# N-acetyltransferase domain-containing protein: which nanobody mutations help?

The target is an N-acetyltransferase domain-containing protein from Eubacteriales.

Target sequence: MSPLRFFTAEDPDMVWVRAIRRQVFVQDLGVPEQQEFDAADLPGADTVYALLAAEGCPLGTGRLQGAAENYKIGRIAFLPAARGQGSGRRLVTALVRRAAEQGAHRVPVDARLEAVGFYEKLGFVPCGQPFVQRGMRHLPMELTGAALRRLLGENDHDEEEK

Starting nanobody, the first parent, numbered sequentially: QVQLQESGGGLVQAGGSLRLSCAASEHTFSSYVMGWFRQAPGKEREFVAAISAKGNLTYYADSVKGRFTISRDNAKRTQYLQMSSLKPEDTAVYYCAARDFRSFSYYSEPLYYWGQGTQVTVSS

This is the structural model for those sequences.
């Protein structure tokens, strides 16, 4: 199982978060450097980062921004070597679990349109209108209720409908 | 426990070049991600460059991009920082760092090994 670690912006492992996001968003997807890193990445923000590594290499990252009722997932990025191995599901599940441990009953994400299917398979559903951020189209999505409990591995046989 | 020893620091004029070396005591060097950090007087330690265990991914601080090149030789258990077009702002103690990603726990402190540092002084 690939190691996964949580930390805040002051942690020395932030260099790897920056390296992966720069490679994926700035270099590969063309996001301007000054738009990729924002106020949530400054010291003192309530942001928690996850770093996934395998075989001696940092390979993927994501962040969790905490606010009263909105523990938002963002900046999910994987180097090519990590893609297609379930790493995305593992990373997002870990972020959702962290949010739930902090009391969240709802976990939103602004999914790039190309990633909507991935989030749907995890139980996220659309919750707003598409918009553009960092030059890319996004769809607001959220995970809540029975789908949230199912993703975290809770054995919940009570069906919660719409 | 890995021990790291930097060498190659010194005094150089602006525009000049230096090559830093960092030798590791452990045969498991090829499993570590290696890097360089620096600390100028009165400032916090800052990231300079990093290289993956296989050497196929490098990353540089914006302030040194295009001027510094990190590399490694796993057979010699050594990493290198080639510094070119040096500026007075590059003056600092340079620290070799190793990070073992083979296993780390969800809750563990980051496991970094640090060298003792080597002084680089760039005169104008």

Structures and changes in binding alike are computed, by a model that scores predicted interfaces, and none is measured.

## K54Y, Y106L, P110N

In which direction does the combination of K54Y in CDR2 with Y106L and P110N in CDR3 push binding?

Result: Nowhere, by prediction; it stays about level, and the parent is kept. Binder K54 only grazes target E55, whereas Y54 hydrogen-bonds to E55's backbone and rests against C57. In exchange, Y106 gives up L4 and F6, and P110 gives up R5, with no steady replacement from L106 or N110. The new CDR2 contacts may offset the CDR3 losses.

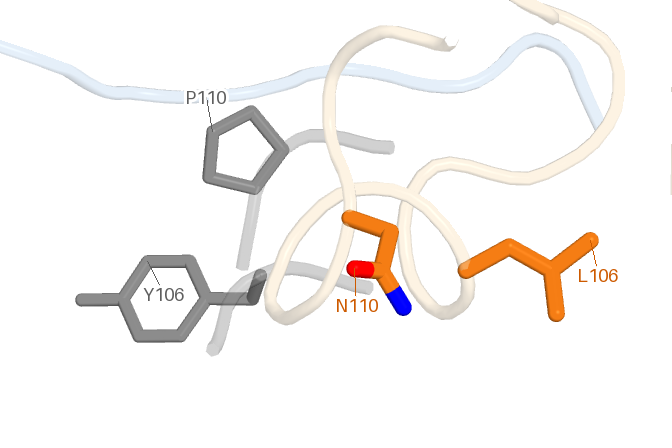
Close-up of Y106L and P110N with the old binder laid onto the new pose, old side chains gray and new ones orange; no target residue, which would be blue, is close enough to be drawn. Only one of the repeated predictions is pictured each time, with dashes for its possible hydrogen bonds; the discussion ignores those that don't recur across predictions.

## F101E, Y106E

Is the pair F101E and Y106E, both in CDR3, expected to be affinity-enhancing or affinity-reducing?

Result: Expected to be reducing, so the parent stays. F101 sits in a largely nonpolar pocket formed by target residues W16, L51, A53, G56 and P58, while Y106 covers L4 and F6. The model finds no reliable placement for the mutant. Putting a negative charge among nonpolar neighbors is a likely cause, though the pair cannot show which glutamate matters more.

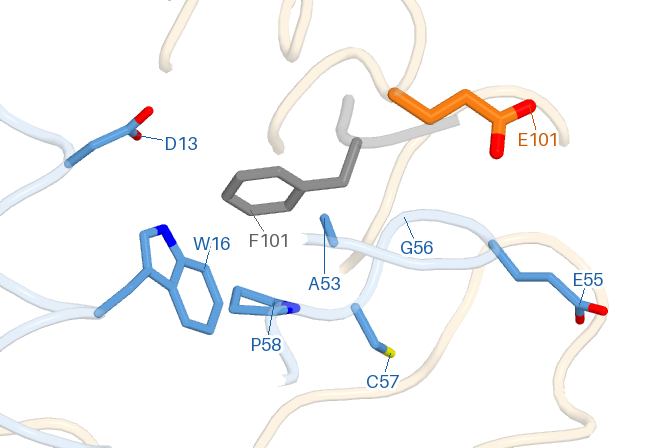
Close-up of F101E, with target residues D13, W16, A53, E55, G56, C57 and P58 drawn.

## A50V, Y106W, Y112W

Rate A50V in CDR2 together with Y106W and Y112W in CDR3: helps, hurts, or neutral?

Result: Hurts, and by a large predicted margin; the parent is retained. Before the change, A50 lies against W16 on a target helix, Y106 covers L4 and F6, and Y112 touches P12 while hydrogen-bonding to D13 and W16. Afterward, no dependable pose emerges. All three replacements are bulkier, so crowding is a plausible reason, but the round cannot assign blame to any one of them.

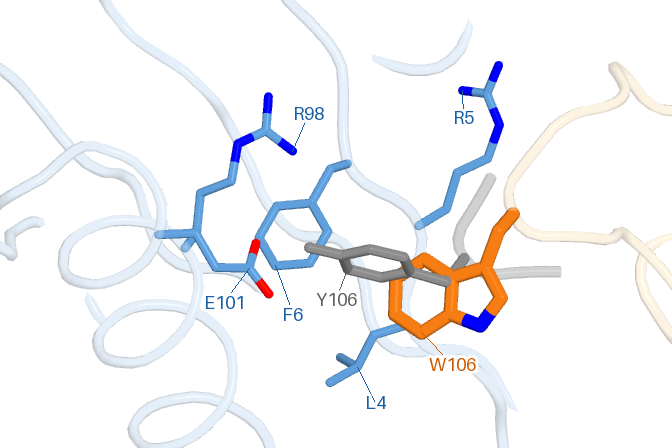
Close-up of Y106W, with target residues L4, R5, F6, R98 and E101 drawn.

## E109K

Predict the consequence of E109K, a charge reversal in CDR3, for target engagement.

Result: Probably no change in engagement, and the parent stays. Both E109 and K109 make only marginal contact with target R5, which may be why even a reversed charge registers so little. Elsewhere, F101 loses its contact with L51.

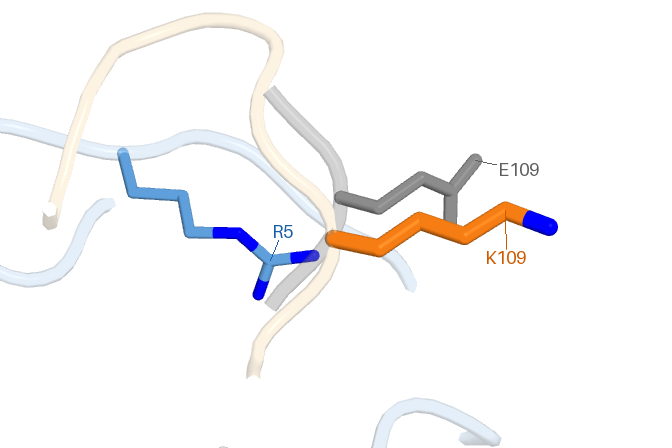
Close-up of E109K, with target residue R5 drawn.

## Y59D

In which direction does Y59D, in CDR2, push binding?

Result: Downward, in the model's estimate, so the parent is kept. Y59 rests on A19, on a target helix. D59 yields no trustworthy pose, so its new contacts cannot be read. Aspartate is much smaller than tyrosine and has no aromatic surface to lay against A19, which may explain the loss.

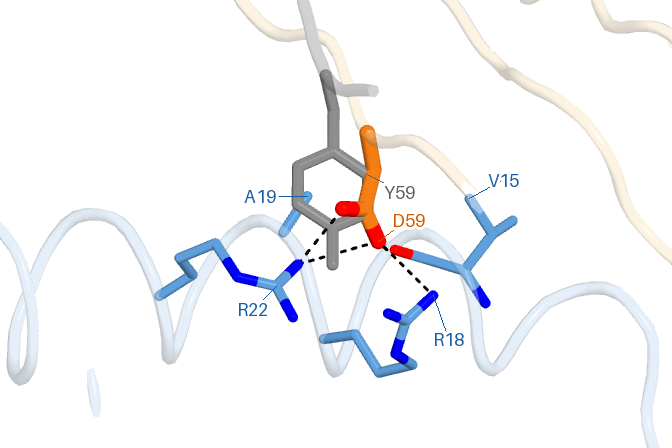
Close-up of Y59D, with target residues V15, R18, A19 and R22 drawn.

## F104L

Is F104L, in CDR3, expected to be affinity-enhancing or affinity-reducing?

Result: Expected to be enhancing, and this design becomes the new parent. L104 keeps the old contacts with P3, L4 and R5 on the target but gives up A53. Nearby, P110 gains contact with D11. Leucine is smaller than phenylalanine yet still nonpolar, so it can plausibly serve the same surface; the contacts alone do not show why it should do better.

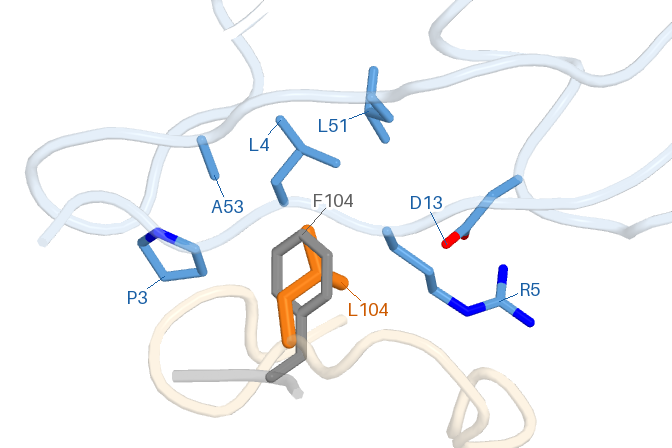
Close-up of F104L, with target residues P3, L4, R5, D13, L51 and A53 drawn.

## V33A, A53P

Rate V33A in CDR1 with A53P in CDR2: helps, hurts, or neutral?

Result: Helps, by prediction, and the pair is carried forward in a new parent. A33 still touches W16 despite its smaller side chain. At position 53, alanine has only a glancing contact with C57, while proline rests firmly against it. K54 also reaches C57, and L57 reaches A19. The wider nonpolar contact around CDR2 may account for the gain, but the two mutations are not separated.

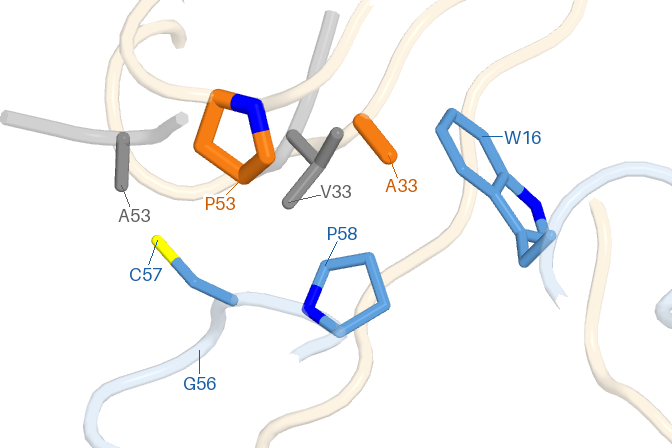
Close-up of V33A and A53P, with target residues W16, G56, C57 and P58 drawn.

## S52A, Y106D

Predict the consequence of S52A in CDR2 and Y106D in CDR3 for target engagement.

Result: Probably no change in engagement; the parent stays. S52 and A52 both touch W16 only lightly, with A52 also brushing P58. In this parent, Y106 covers L4 and F6 and shares backbone-to-backbone hydrogen bonds with them; D106 keeps only faint contacts there. Meanwhile Y59 gains V15 and a hydrogen bond to R22, which may compensate.

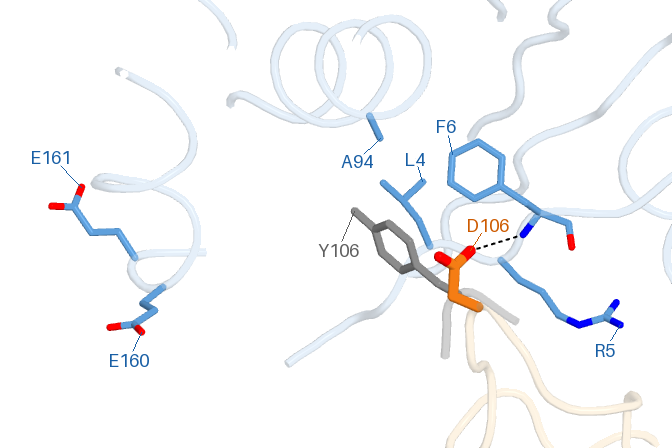
Close-up of Y106D, with target residues L4, R5, F6, A94, E160 and E161 drawn.

## Y106V

In which direction does Y106V, made alone in CDR3, push binding?

Result: Nowhere, as far as the model can tell, and the parent is kept. V106 retains the backbone pairing with L4 and the side-chain contact with F6, but loses the pairing with F6 and the contact with L4. Y59 gains V15, while Y112 drops its hydrogen bond to W16. Valine is smaller but nonpolar, so it probably preserves enough of the contact.

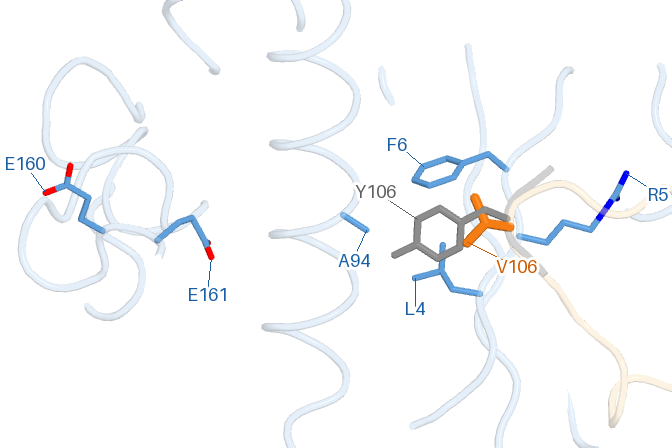
Close-up of Y106V, with target residues L4, R5, F6, A94, E160 and E161 drawn.

## F101M, Y106M, P110D

Is the CDR3 trio F101M, Y106M and P110D expected to be affinity-enhancing or affinity-reducing?

Result: Expected to be reducing, so the parent remains. M101 holds W16, G56 and P58 but releases L51 and A53. M106 loses its contacts and backbone pairing with L4 and F6, and D110 loses the contacts P110 had with R5, D11 and P12. Hydrogen bonds from the S108 backbone to R5 and from Y112 to W16 also vanish, against one gain, S52 on W16. The accumulated losses probably outweigh it, with no single mutation identified as the cause.

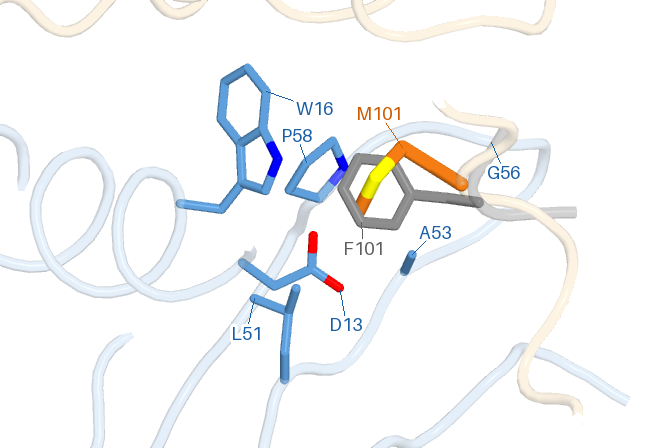
Close-up of F101M, with target residues D13, W16, L51, A53, G56 and P58 drawn.

## Y59R

Rate Y59R, in CDR2: helps, hurts, or neutral?

Result: Hurts, with a large predicted loss; the parent stays. Y59 touches R18, A19 and R22. R59 still reaches R18 and A19 and adds V15, but its positive charge now sits close to that of R18. Repulsion between like charges is the likely problem.

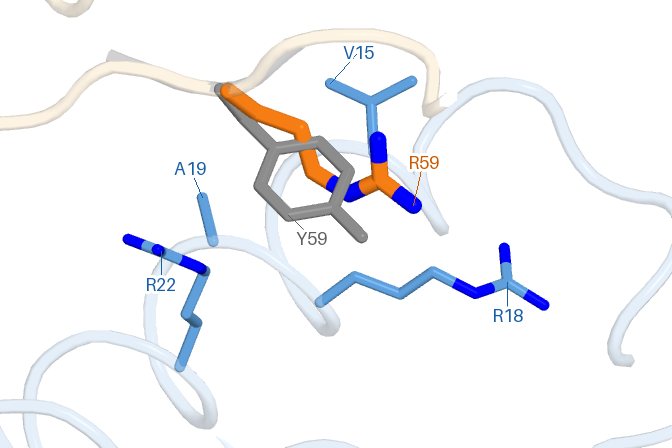
Close-up of Y59R, with target residues V15, R18, A19 and R22 drawn.

## F101L

Predict the consequence of F101L, in CDR3, for target engagement.

Result: Probably stronger engagement, and this design becomes the new parent. L101 keeps W16, G56 and P58 while losing L51 and A53. Around it, P53 gains G56, L57 gains P58 and Y59 gains V15, though Y112 loses its hydrogen bond to W16. A smaller nonpolar side chain may let these CDR2 neighbors settle closer.

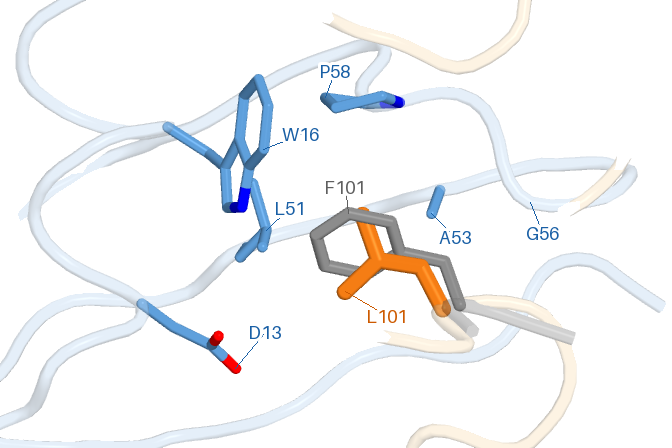
Close-up of F101L, with target residues D13, W16, L51, A53, G56 and P58 drawn.

## L57M

In which direction does L57M, in CDR2, push binding?

Result: Downward, by prediction, so the parent is kept. L57 touches W16, A19, P58 and L79; M57 touches all four and adds I20. The contacts do not explain the loss.

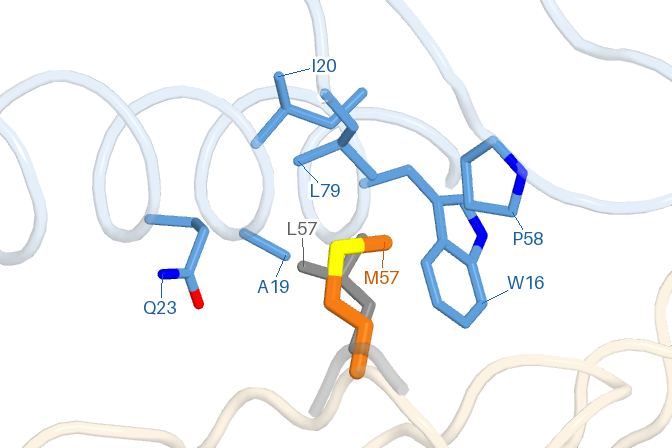
Close-up of L57M, with target residues W16, A19, I20, Q23, P58 and L79 drawn.

## R99S, L101I

Is the CDR3 pair R99S and L101I expected to be affinity-enhancing or affinity-reducing?

Result: Expected to be strongly reducing, and the parent stays. R99 forms a salt bridge with target D13, despite having R5 close by with the same charge, and L101 touches W16, G56 and P58. The mutant has no reliable pose. Serine cannot form that salt bridge, which probably contributes, but the share due to L101I is unknown.

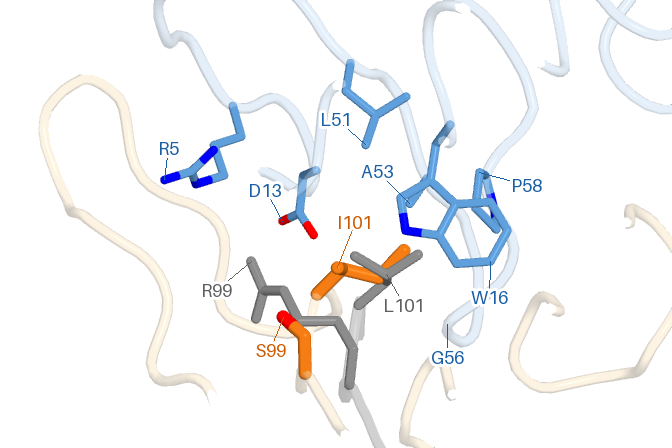
Close-up of R99S and L101I, with target residues R5, D13, W16, L51, A53, G56 and P58 drawn.

## Y59E, L104M, P110G

Rate Y59E in CDR2 with L104M and P110G in CDR3: helps, hurts, or neutral?

Result: Helps, by prediction, and the design becomes the new parent. Y59 touches V15, R18, A19 and R22; E59 keeps V15 and forms a salt bridge with R22. M104 holds the same P3, L4, R5 and L51 as leucine did, while G110 gives up R5, D11 and P12. L101 gains A53 and E109 gains R5, but K65's salt bridge with E33, S108's backbone hydrogen bond to R5 and Y112's contact with P12 are lost. The opposite charges of E59 and R22 may help, though the three mutations are not separated.

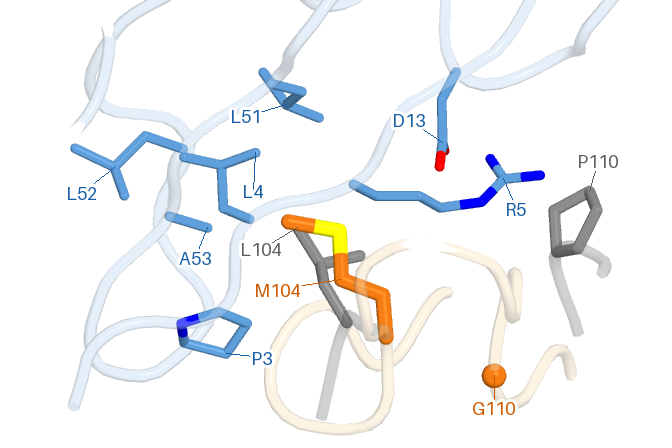
Close-up of L104M and P110G, with target residues P3, L4, R5, D13, L51, L52 and A53 drawn.

## Which design finishes best?

The last parent does, with a predicted improvement over the starting nanobody that is large. It carries V33A, A53P, Y59E, F101L, F104M and P110G.

Final sequence: QVQLQESGGGLVQAGGSLRLSCAASEHTFSSYAMGWFRQAPGKEREFVAAISPKGNLTEYADSVKGRFTISRDNAKRTQYLQMSSLKPEDTAVYYCAARDLRSMSYYSEGLYYWGQGTQVTVSS

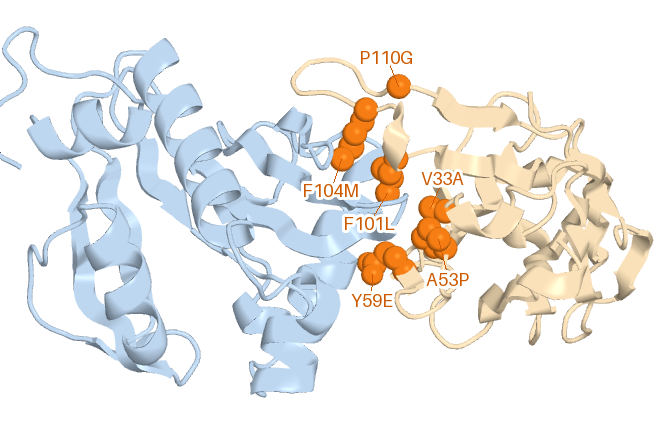
The whole final complex, with the target pale blue, the binder pale orange and the side chains that differ from the start shown as orange spheres.

## What does this target want from a binder?

The predictions favor a nonpolar CDR3 core. At 101, leucine suits the pocket around W16, G56 and P58 best; glutamate, methionine and isoleucine appear only in losing combinations. At 104, leucine beats phenylalanine beside P3, L4 and R5, and methionine is at least compatible with a further gain.

In CDR2, leucine at 57 is favored over methionine, and proline at 53 fits well beside C57, though it was tested only alongside V33A. Small residues at 33 and 50 sit comfortably against W16.

Charge needs care. Position 59 faces R18 and R22: arginine is strongly disfavored, and aspartate also loses, while glutamate succeeds in company with other changes. Keeping R99 opposite D13 looks prudent, although its loss was never tested alone.

Position 106 is more forgiving, since valine alone is neutral. Position 110 accepts glycine in a winning combination, so proline's contacts there seem dispensable. The main things to avoid are positive charge at 59, negative charge in the pocket around 101, and added bulk at 50, 106 and 112 together.